# Nanobody design against a *Gemella haemolysans* hydrolase

The target is a YqiA/YcfP family alpha/beta fold hydrolase from *Gemella haemolysans*, possibly a single domain of it. The site centres on a strand near the end of this sequence, and the binder is a 121-residue nanobody.

Target sequence: MNNNTLYASDLTYEFEKARINGATDDNIIKNAEDIQGKELPEGLEYLKDFYDKDTGSSGTAFKDKDTGEVILAYTGTNPNNDKWNDAVKTDIGRIALGLGDGHVDPARKFYEEIRAEYGDDIILTGHSLGGNLAQWIALHYNVQKTIVYNPAP

Starting nanobody: QVQLQESGGGLEQPGGSLRLSCATSGVDLELLNMGWYRQAPGKQRELVATFEKDGDTGYADFVEGRFTISRDNAKNTVYLQMNGLRPEDTAVYYCHALQQNRKRNESANYWGQGTQVTVSS

In silico complex, binder last:
């Protein structure tokens, strides 16, 4: 069983914390490892991350060295964004589009950047609300595989 | 790796019939919750029918008894028999598979590429 999507879904929160703490492109990996308290798993290679201060949205792309796929892990939005939180509690196929593009635009743009730079062999993942964002992206771009952890009841 | 391939779409007249197929590979179909979704241009993808791994089926209200989902475990294929077709059924139809690992609280979602159904007006 490949654990790399689980690792990526957890790691993206450490990268988010690093960016919030002021990490730059030159030191982002080191800062994320320091926050985690250990080195990145050997099966994952960091590619790129984003953090959008206006929405609180973030995500991290990794190369899965075992499969050759790109894993794109999302966090949710800012916890205090009640409108987004209400929308992403829906089941698959009921993901609300009523939030408008502004809440999902950073995540959409990141997906497009990763696809343009690293190719179409992308899987999406996320924990809880980040998983719901991953599913929204999958429906929008018809991504074939999305793995979510701890989905909201 | 689970893969889904839809087929059977095409052009039909109102009142006509089509049978869609979703060929599944990489896992025994009995381990998956399967579904059919559709998406018309500019609209949200919507659920059409489900076939749960325990054999339970479900249908969206708009189906109105016209469609039937079925599973053939020997062929690892799920079907959607579409009868009484209407112009509003025009859409791309997508096969969906859900594989759950409850020990890890993990839900893996898989989508096919879609097959076009067009019902003339």
């Amino acid at each position: 069983m490949n654990n790399n999507t689980l690792y990526a879904s957890d790691l993206t929160y450490e990268f988010e914390k690093a960016r919030i703490n002021g990490a730059t492109d030159d030191n982002i990996i080191k800062n994320a490892e320091d926050i985690q308290g250990k080195e990145l798993p050997e099966g994952l290679e960091y590619l790129k991350d984003f953090y959008d201060k206006d929405t609180g949205s973030s995500g991290t792309a990794f190369k899965d060295k075992d499969t050759g796929e790109v894993i794109l892990a999302y966090t949710g939005t800012n916890p205090n964004n009640d409108k987004w939180n209400d929308a992403v509690k829906t089941d698959i196929g009921r993901i609300a589009l009523g939030l408008g593009d502004g809440h999902v635009d950073p995540a959409r743009k990141f997906y497009e950047e990763i696809r343009a730079e690293y190719g179409d062999d992308i899987i999406l993942t996320g924990h809880s609300l980040g998983g719901n964002l991953a599913q929204w992206i999958a429906l929008h771009y018809n991504v074939q595989k999305t793995i979510v952890y701890n989905p909201a009841p | 790796q689970v893969q889904l391939q839809e087929s059977g779409g095409g052009l039909e007249q109102p009142g006509g019939s089509l049978r869609l197929s979703c060929a599944t590979s990489g896992v025994d179909l009995e381990l998956l919750n399967m579904g059919w979704y559709r998406q018309a241009p500019g609209k949200q993808r919507e659920l059409v029918a489900t076939f749960e791994k325990d054999g339970d089926t479900g249908y969206a209200d708009f189906v109105e008894g016209r469609f039937t989902i079925s599973r053939d475990n020997a062929k690892n294929t799920v079907y959607l028999q579409m009868n009484g077709l209407r112009p509003e059924d025009t859409a791309v139809y997508y096969c969906h598979a859900l594989q759950q690992n409850r020990k890890r609280n993990e839900s893996a979602n898989y989508w096919g590429q879609g097959t076009q159904v067009t019902v003339s007006s």

Numbering is sequential along each chain, with no antibody scheme. All structures and binding outcomes here are computed, and none has been measured.

Initially, the nanobody's CDR3 loop and the framework just after it run along target Gln144 to Asn150, pairing backbone to backbone. Framework residues also meet target Leu97, Leu139 and Asn142. Each design changes the working design, meaning the best so far, and is compared with it. Target residues are labelled as such, and all others are the nanobody's.

## 1. p.Glu52Lys and p.Ala108Val

With p.Glu52Lys in CDR2 and p.Ala108Val in CDR3, the binder is predicted to outbind the starting design. Alanine only grazes target Thr146 and Ile147, whereas valine rests against target Lys145 and Ile147. Its branched, nonpolar side chain plausibly fills that space better. Neither residue at position 52 makes a lasting contact, though the charge reversal could still contribute. Both substitutions enter the working design.

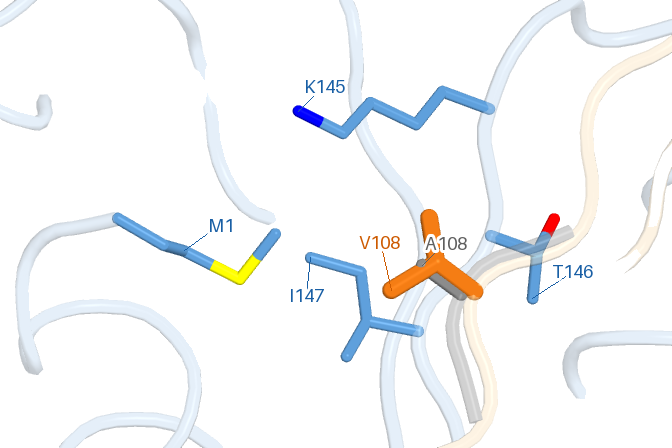
p.Ala108Val beside target Lys145, Thr146 and Ile147, with the old side chain gray, the new one orange and target residues blue. Each close-up shows one of several predicted models, with close polar atoms joined by dashes; a bond that most other predictions lack is treated as absent in the text.

## 2. p.Val108Pro and p.Asn109Gln

The pairing of p.Val108Pro and p.Asn109Gln greatly impairs predicted binding, and no reliable pose emerges. In the working design, Val108 lies against the target strand and Asn109 bonds to the backbone of target Thr146. Proline's ring restricts the backbone and may disturb this pairing, but that is only an inference.

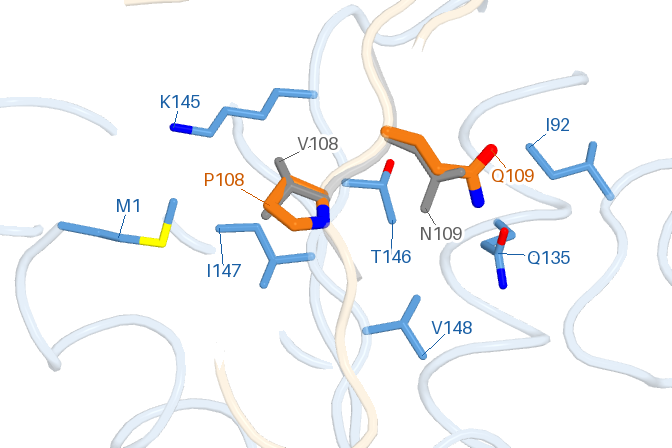
p.Val108Pro and p.Asn109Gln overlaid on the earlier pose, near target Lys145 to Val148.

## 3. p.Asn109Val and p.Tyr110Asp

Together, p.Asn109Val and p.Tyr110Asp probably leave the binder holding far less tightly, with its placement uncertain in the model. Tyr110 normally leans on target Lys145. Aspartate offers a complementary charge but gives up the broad ring that can cover a lysine's hydrocarbon stem. Valine's share of the loss is unknown.

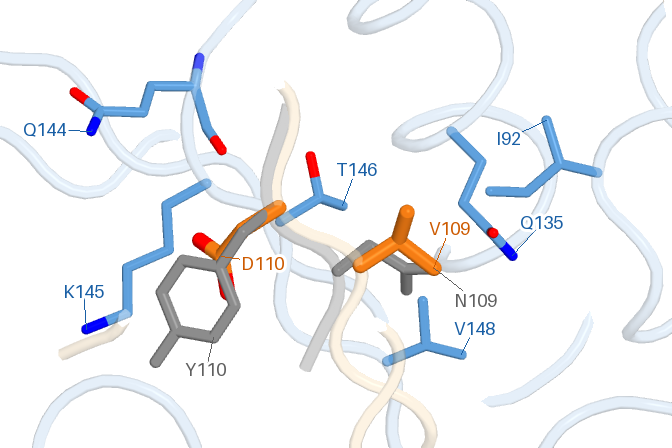
p.Asn109Val and p.Tyr110Asp overlaid on the earlier pose, near target Lys145 and Thr146.

## 4. p.Glu106Val and p.Val108Ser

Judged against the working design, the p.Glu106Val and p.Val108Ser variant's predicted hold is much looser. Glu106 touches target Ile147 and Tyr149 and hydrogen-bonds to the latter, while valine keeps only the contact with that tyrosine. Small, polar Ser108 merely skims the strand, so both substitutions uncover target Ile147, a plausible cost. Arg45 also loses a hydrogen bond to the backbone of target Leu139.

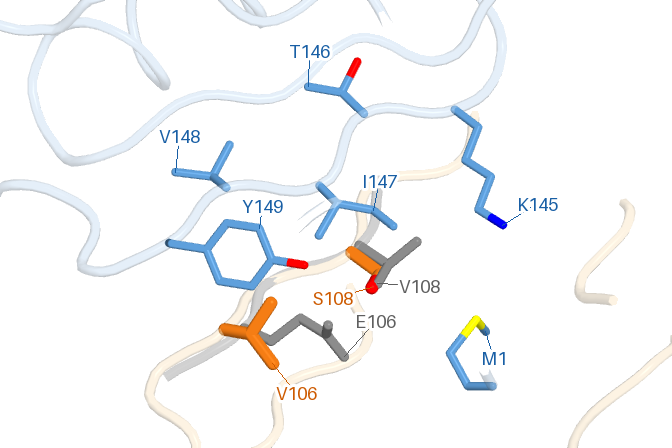
p.Glu106Val and p.Val108Ser beside target Lys145, Ile147 and Tyr149.

## 5. p.Glu106Asp and p.Val108Ile

According to the prediction, p.Glu106Asp with p.Val108Ile makes the binder much worse at holding the target. Aspartate keeps the charge but is shorter, losing the contact with target Ile147 and the hydrogen bond to target Tyr149. Isoleucine retains valine's partners and adds target Met1, while Gln44 leaves target Leu97. Matching the charge does not preserve glutamate's reach.

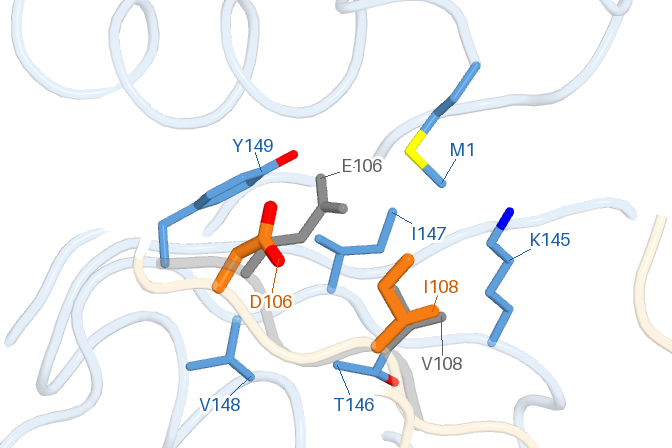
p.Glu106Asp and p.Val108Ile beside target Met1, Ile147 and Tyr149.

## 6. p.Arg104Leu and p.Ser107Thr

As long as p.Arg104Leu and p.Ser107Thr are included, the binder is expected to underperform the working design badly. Leucine cannot reproduce arginine's hydrogen bond to target Asn3 and only brushes target Tyr149. Threonine keeps serine's backbone pairing with target Val148, and Gln44 again leaves target Leu97. Either the lost polar contact or threonine's added branch could matter.

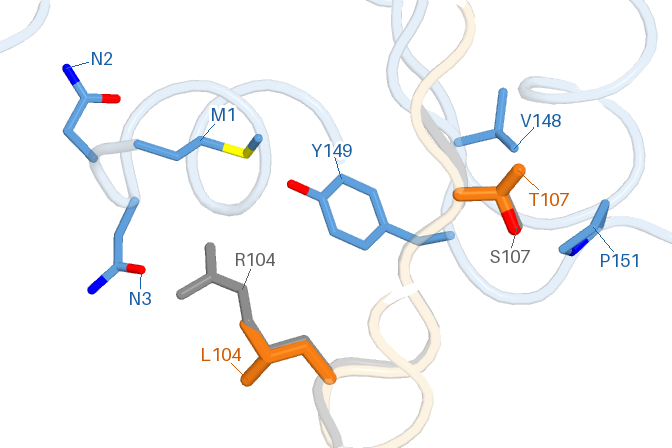
p.Arg104Leu and p.Ser107Thr near target Asn3, Val148 and Tyr149.

## 7. p.Asn105Phe and p.Glu106His

Combining p.Asn105Phe with p.Glu106His sharply reduces predicted binding. Phenylalanine preserves the backbone pairing with target Asn150 but loses asparagine's additional hydrogen bond and close fit there. Histidine touches target Met1, Ile147 and Tyr149 without glutamate's hydrogen bond. The rings apparently do not make up for what they replace.

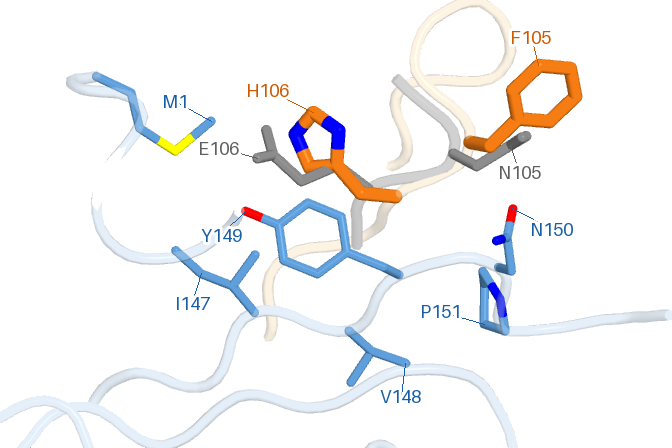
p.Asn105Phe and p.Glu106His beside target Ile147, Tyr149 and Asn150.

## 8. p.Asn105Pro and p.Tyr110Trp

With p.Asn105Pro and p.Tyr110Trp, the modelled binder probably grips far less tightly. Proline, which has no backbone NH to donate, loses the pairing with target Asn150 and rests on target Tyr149 instead. Glu106's hydrogen bond and Gln44's contact also disappear. Tryptophan still meets target Lys145, so fraying at the end of the paired stretch seems the likelier cause.

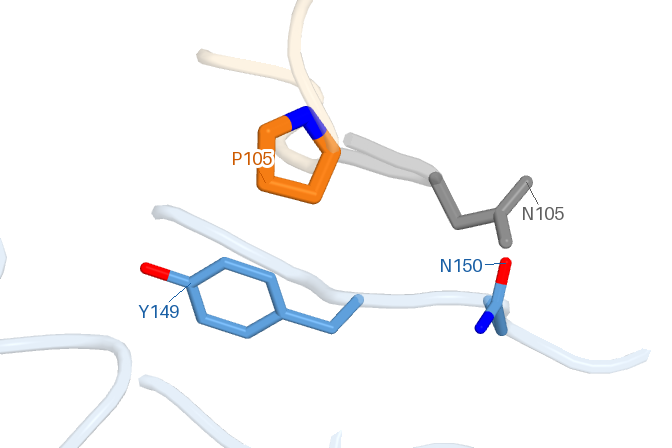
p.Asn105Pro beside target Tyr149 and Asn150.

## 9. p.Arg104Thr and p.Tyr110Leu

The p.Arg104Thr and p.Tyr110Leu variant has a much looser predicted hold than the working design. Short threonine gives up the hydrogen bond to target Asn3. Leucine still touches target Lys145, but Val108 no longer does. Gln44 leaves target Leu97 and Arg45 loses its bond to target Leu139, suggesting a shift that extends beyond the substituted positions.

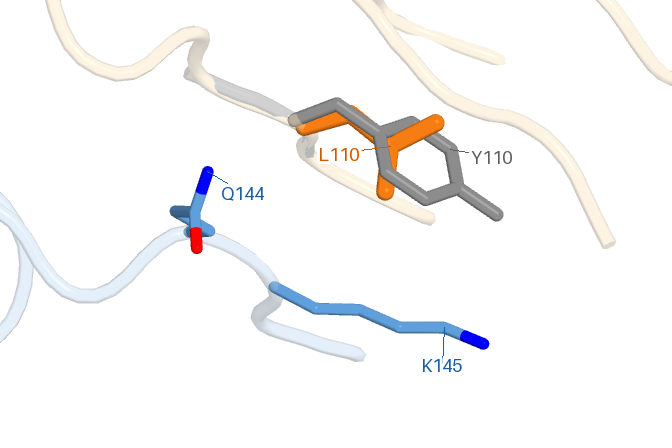
p.Tyr110Leu beside target Gln144 and Lys145.

## 10. p.Arg104Gln and p.Val108Phe

According to the prediction, p.Arg104Gln with p.Val108Phe makes the binder far worse at holding the target, and the pose is too uncertain to interpret. Glutamine is shorter than the arginine that reaches target Asn3, and phenylalanine may be too bulky for valine's place against target Lys145 and Ile147.

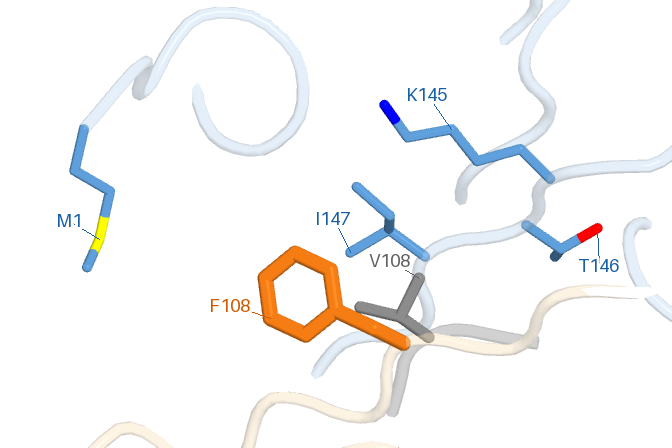
p.Val108Phe near target Met1, Lys145 and Ile147.

## 11. p.Arg104Asn and p.Val108Leu

Carrying p.Arg104Asn and p.Val108Leu, the binder is expected to fall far short of the working design, again without a dependable pose. Asparagine shortens position 104 further. Leucine is nonpolar like valine, but it branches farther from the backbone and favors strands less, which might suit this stretch poorly.

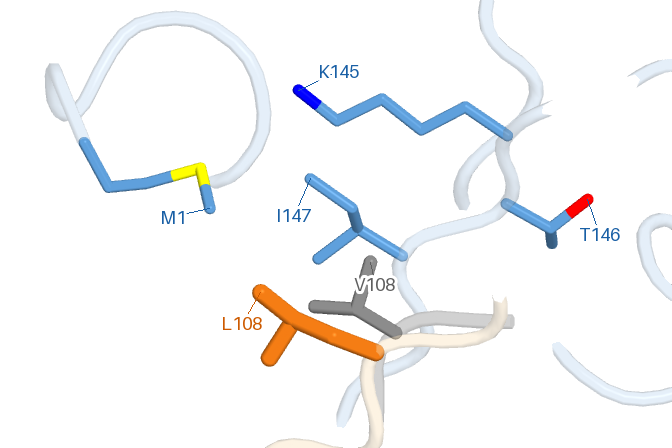
p.Val108Leu near target Lys145, Thr146 and Ile147.

## 12. p.Glu106Asn and p.Val108Ile

Introducing p.Glu106Asn and p.Val108Ile severely impairs predicted binding. Both new side chains touch the same target residues as before, although the hydrogen bond to target Tyr149 and Gln44's contact are lost. These modest changes do not fully explain the drop. Isoleucine is shared with design 5 but is never tested alone.

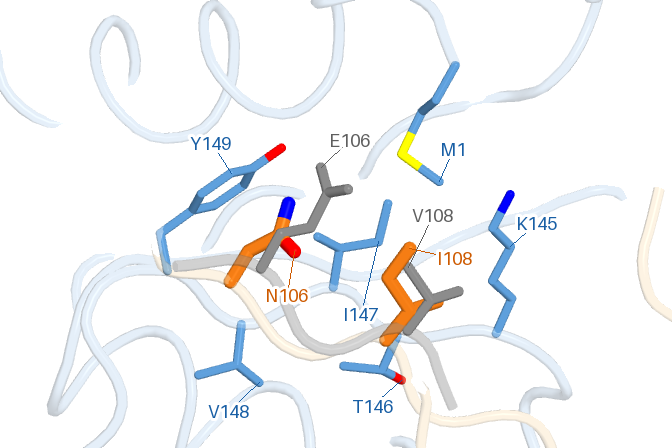
p.Glu106Asn and p.Val108Ile beside target Lys145, Ile147 and Tyr149.

## 13. p.Leu98Val and p.Asn109Phe

In CDR3, p.Leu98Val and p.Asn109Phe probably leave the modelled binder holding the target more tightly. Phenylalanine keeps the backbone bond to target Thr146 and lays its ring against target Gln135 and Val148. Val98 meets target Ile92, whereas leucine had no lasting partner.

The interface also spreads, with Asn33 reaching target Ile92, Tyr37 target Ile95, and Thr50 target Asp91. Burying this partly nonpolar patch plausibly explains the gain, though neither substitution can be credited alone. Gln44 leaves target Leu97 here too, so that contact seems dispensable. Both substitutions join the working design.

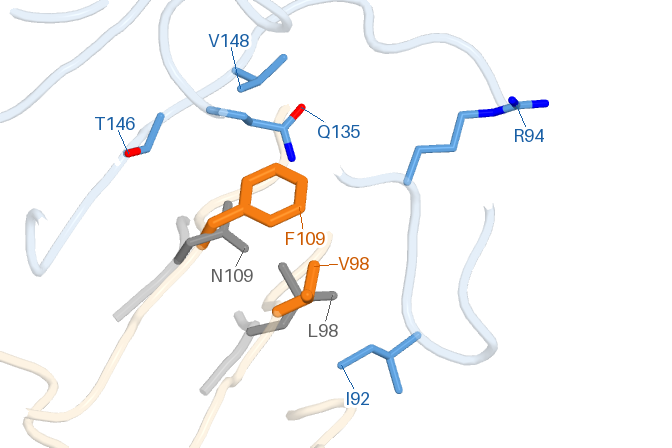
p.Leu98Val and p.Asn109Phe beside target Ile92, Gln135 and Val148.

## 14. p.Val98Ile and p.Phe109Asp

Judged against the new working design, the p.Val98Ile and p.Phe109Asp variant's computed hold is far looser. Aspartate keeps the backbone pairing, forms a salt bridge with target Arg94 and hydrogen-bonds to target Gln135, but the ring's packing is gone. Ile98 leaves target Ile92, and Asn33, Tyr37 and Thr50 lose their new contacts. The polar bonds appear to be a poor exchange for that buried surface.

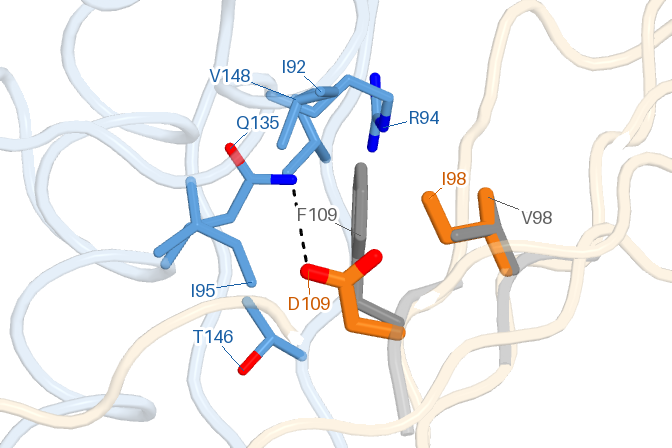
p.Val98Ile and p.Phe109Asp near target Ile92, Arg94, Gln135 and Val148.

## 15. p.Asn105Met and p.Glu106Tyr

According to the prediction, p.Asn105Met with p.Glu106Tyr makes the binder about as good as before at holding the target. Flexible methionine retains both the backbone pairing and the fit against target Asn150. Tyrosine touches target Met1 and Tyr149, giving up target Ile147 and the hydrogen bond, which is thus not essential here. Tyr37 and Leu47 gain contact with target Gly93, perhaps offsetting the departure of Thr50 and Lys52 from target Asp91. The working design is unchanged.

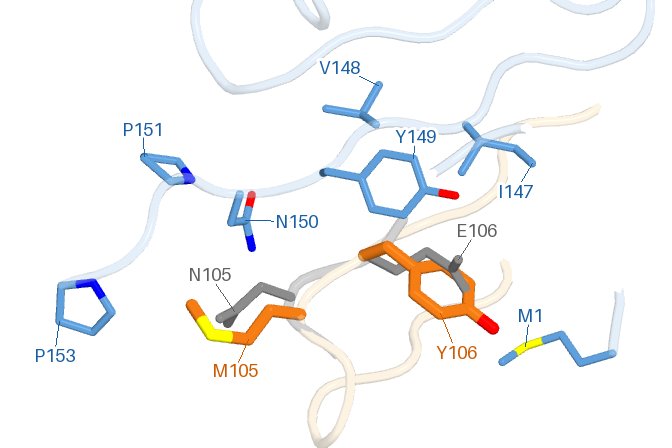
p.Asn105Met and p.Glu106Tyr beside target Met1, Tyr149 and Asn150.

## 16. p.Lys52Thr and p.Val108Leu

As long as p.Lys52Thr and p.Val108Leu are included, the binder is predicted to trail the working design by a wide margin. Lys52 now rests against target Asp91, a contact that shorter, uncharged threonine loses. Leucine keeps target Ile147 but trades target Lys145 for target Met1. Asn33 and Thr50 also come away from target Ile92, so both parts of the interface may suffer.

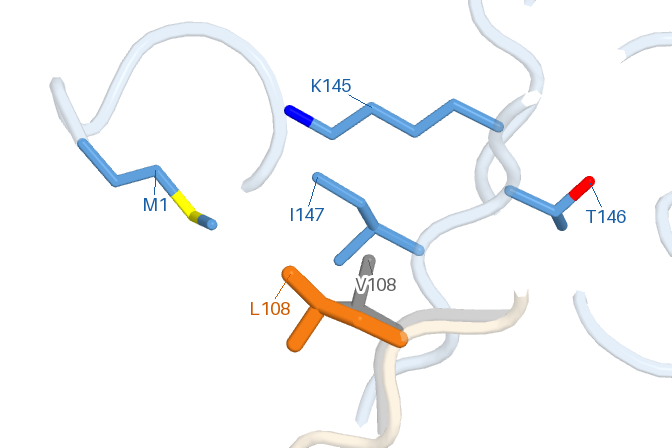
p.Val108Leu beside target Met1, Lys145 and Ile147.

## 17. p.Arg104Tyr and p.Glu106Ile

The combination of p.Arg104Tyr and p.Glu106Ile hardly moves predicted binding. Arg104 only grazes the target in this working design, so tyrosine's lack of contact probably costs little. Isoleucine touches target Tyr149 but loses the hydrogen bond and target Ile147. Asn105 gains a hydrogen bond to target Asn150, while Thr50 leaves target Asp91. Neither substitution is kept.

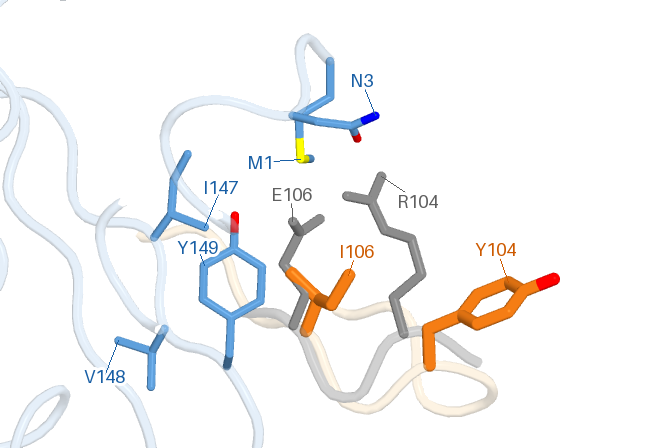
p.Arg104Tyr and p.Glu106Ile near target Asn3, Ile147 and Tyr149.

## 18. p.Gly58Trp and p.Tyr110Ile

Together, p.Gly58Trp in CDR2 and p.Tyr110Ile probably leave the modelled binder holding much less tightly. Glycine skims target Asp91, and bulky tryptophan only skims target Arg94. Isoleucine still touches target Lys145. Lys52 gains a salt bridge with target Asp91 and Tyr37 a backbone contact with target Gly93, but Tyr37 leaves target Ile95, Thr50 leaves target Asp91, and Tyr94 leaves target Asn142. Lost packing may again outweigh new polar bonds.

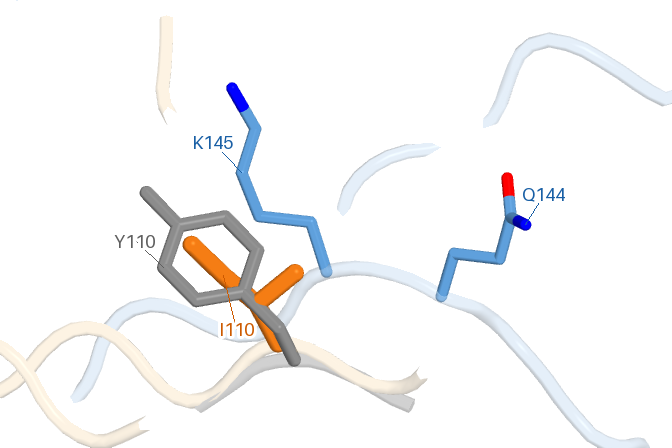
p.Tyr110Ile beside target Gln144 and Lys145.

## The final design and what the target wants

Design 13 is the best overall, carrying p.Glu52Lys, p.Leu98Val, p.Ala108Val and p.Asn109Phe. It is predicted to bind far better than the starting nanobody, with a confidently modelled interface.

Final nanobody: QVQLQESGGGLEQPGGSLRLSCATSGVDLELLNMGWYRQAPGKQRELVATFKKDGDTGYADFVEGRFTISRDNAKNTVYLQMNGLRPEDTAVYYCHAVQQNRKRNESVFYWGQGTQVTVSS

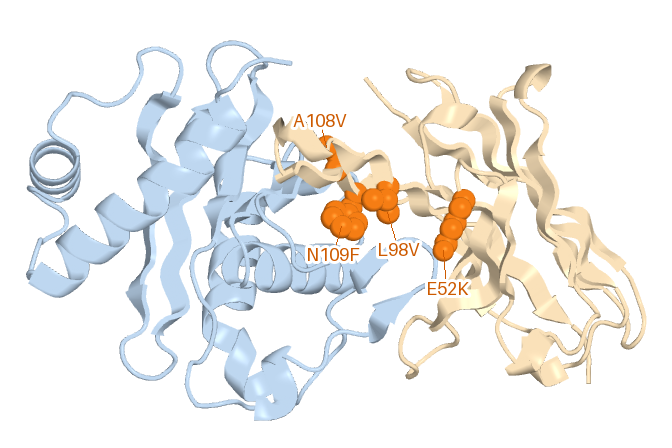
The final complex, with the target pale blue, the binder pale orange and side chains that differ from the start as orange spheres.

The predictions favor an unbroken backbone pairing from nanobody positions 105, 107, 109 and 111 to target Asn150, Val148, Thr146 and Gln144. Along it, they favor compact, branched valine at 108, phenylalanine at 109 against target Gln135 and Val148, and tyrosine at 110 over target Lys145. Arg45, Tyr94 and Trp111 hold the region around target Leu139 and Asn142.

They also favor covering target Ile92 and Ile95, with nonpolar Val98 and Tyr37 supported by Asn33, Thr50 and His96, and keeping long, positive Lys52 beside target Asp91. Positions 104 to 106 tolerate some changes once this patch is engaged.

Because substitutions come in pairs, individual blame remains uncertain. Still, the predictions argue against proline in the paired stretch, replacing Val108 or Tyr110, shortening Glu106 to aspartate or asparagine, and trading nonpolar packing for a salt bridge.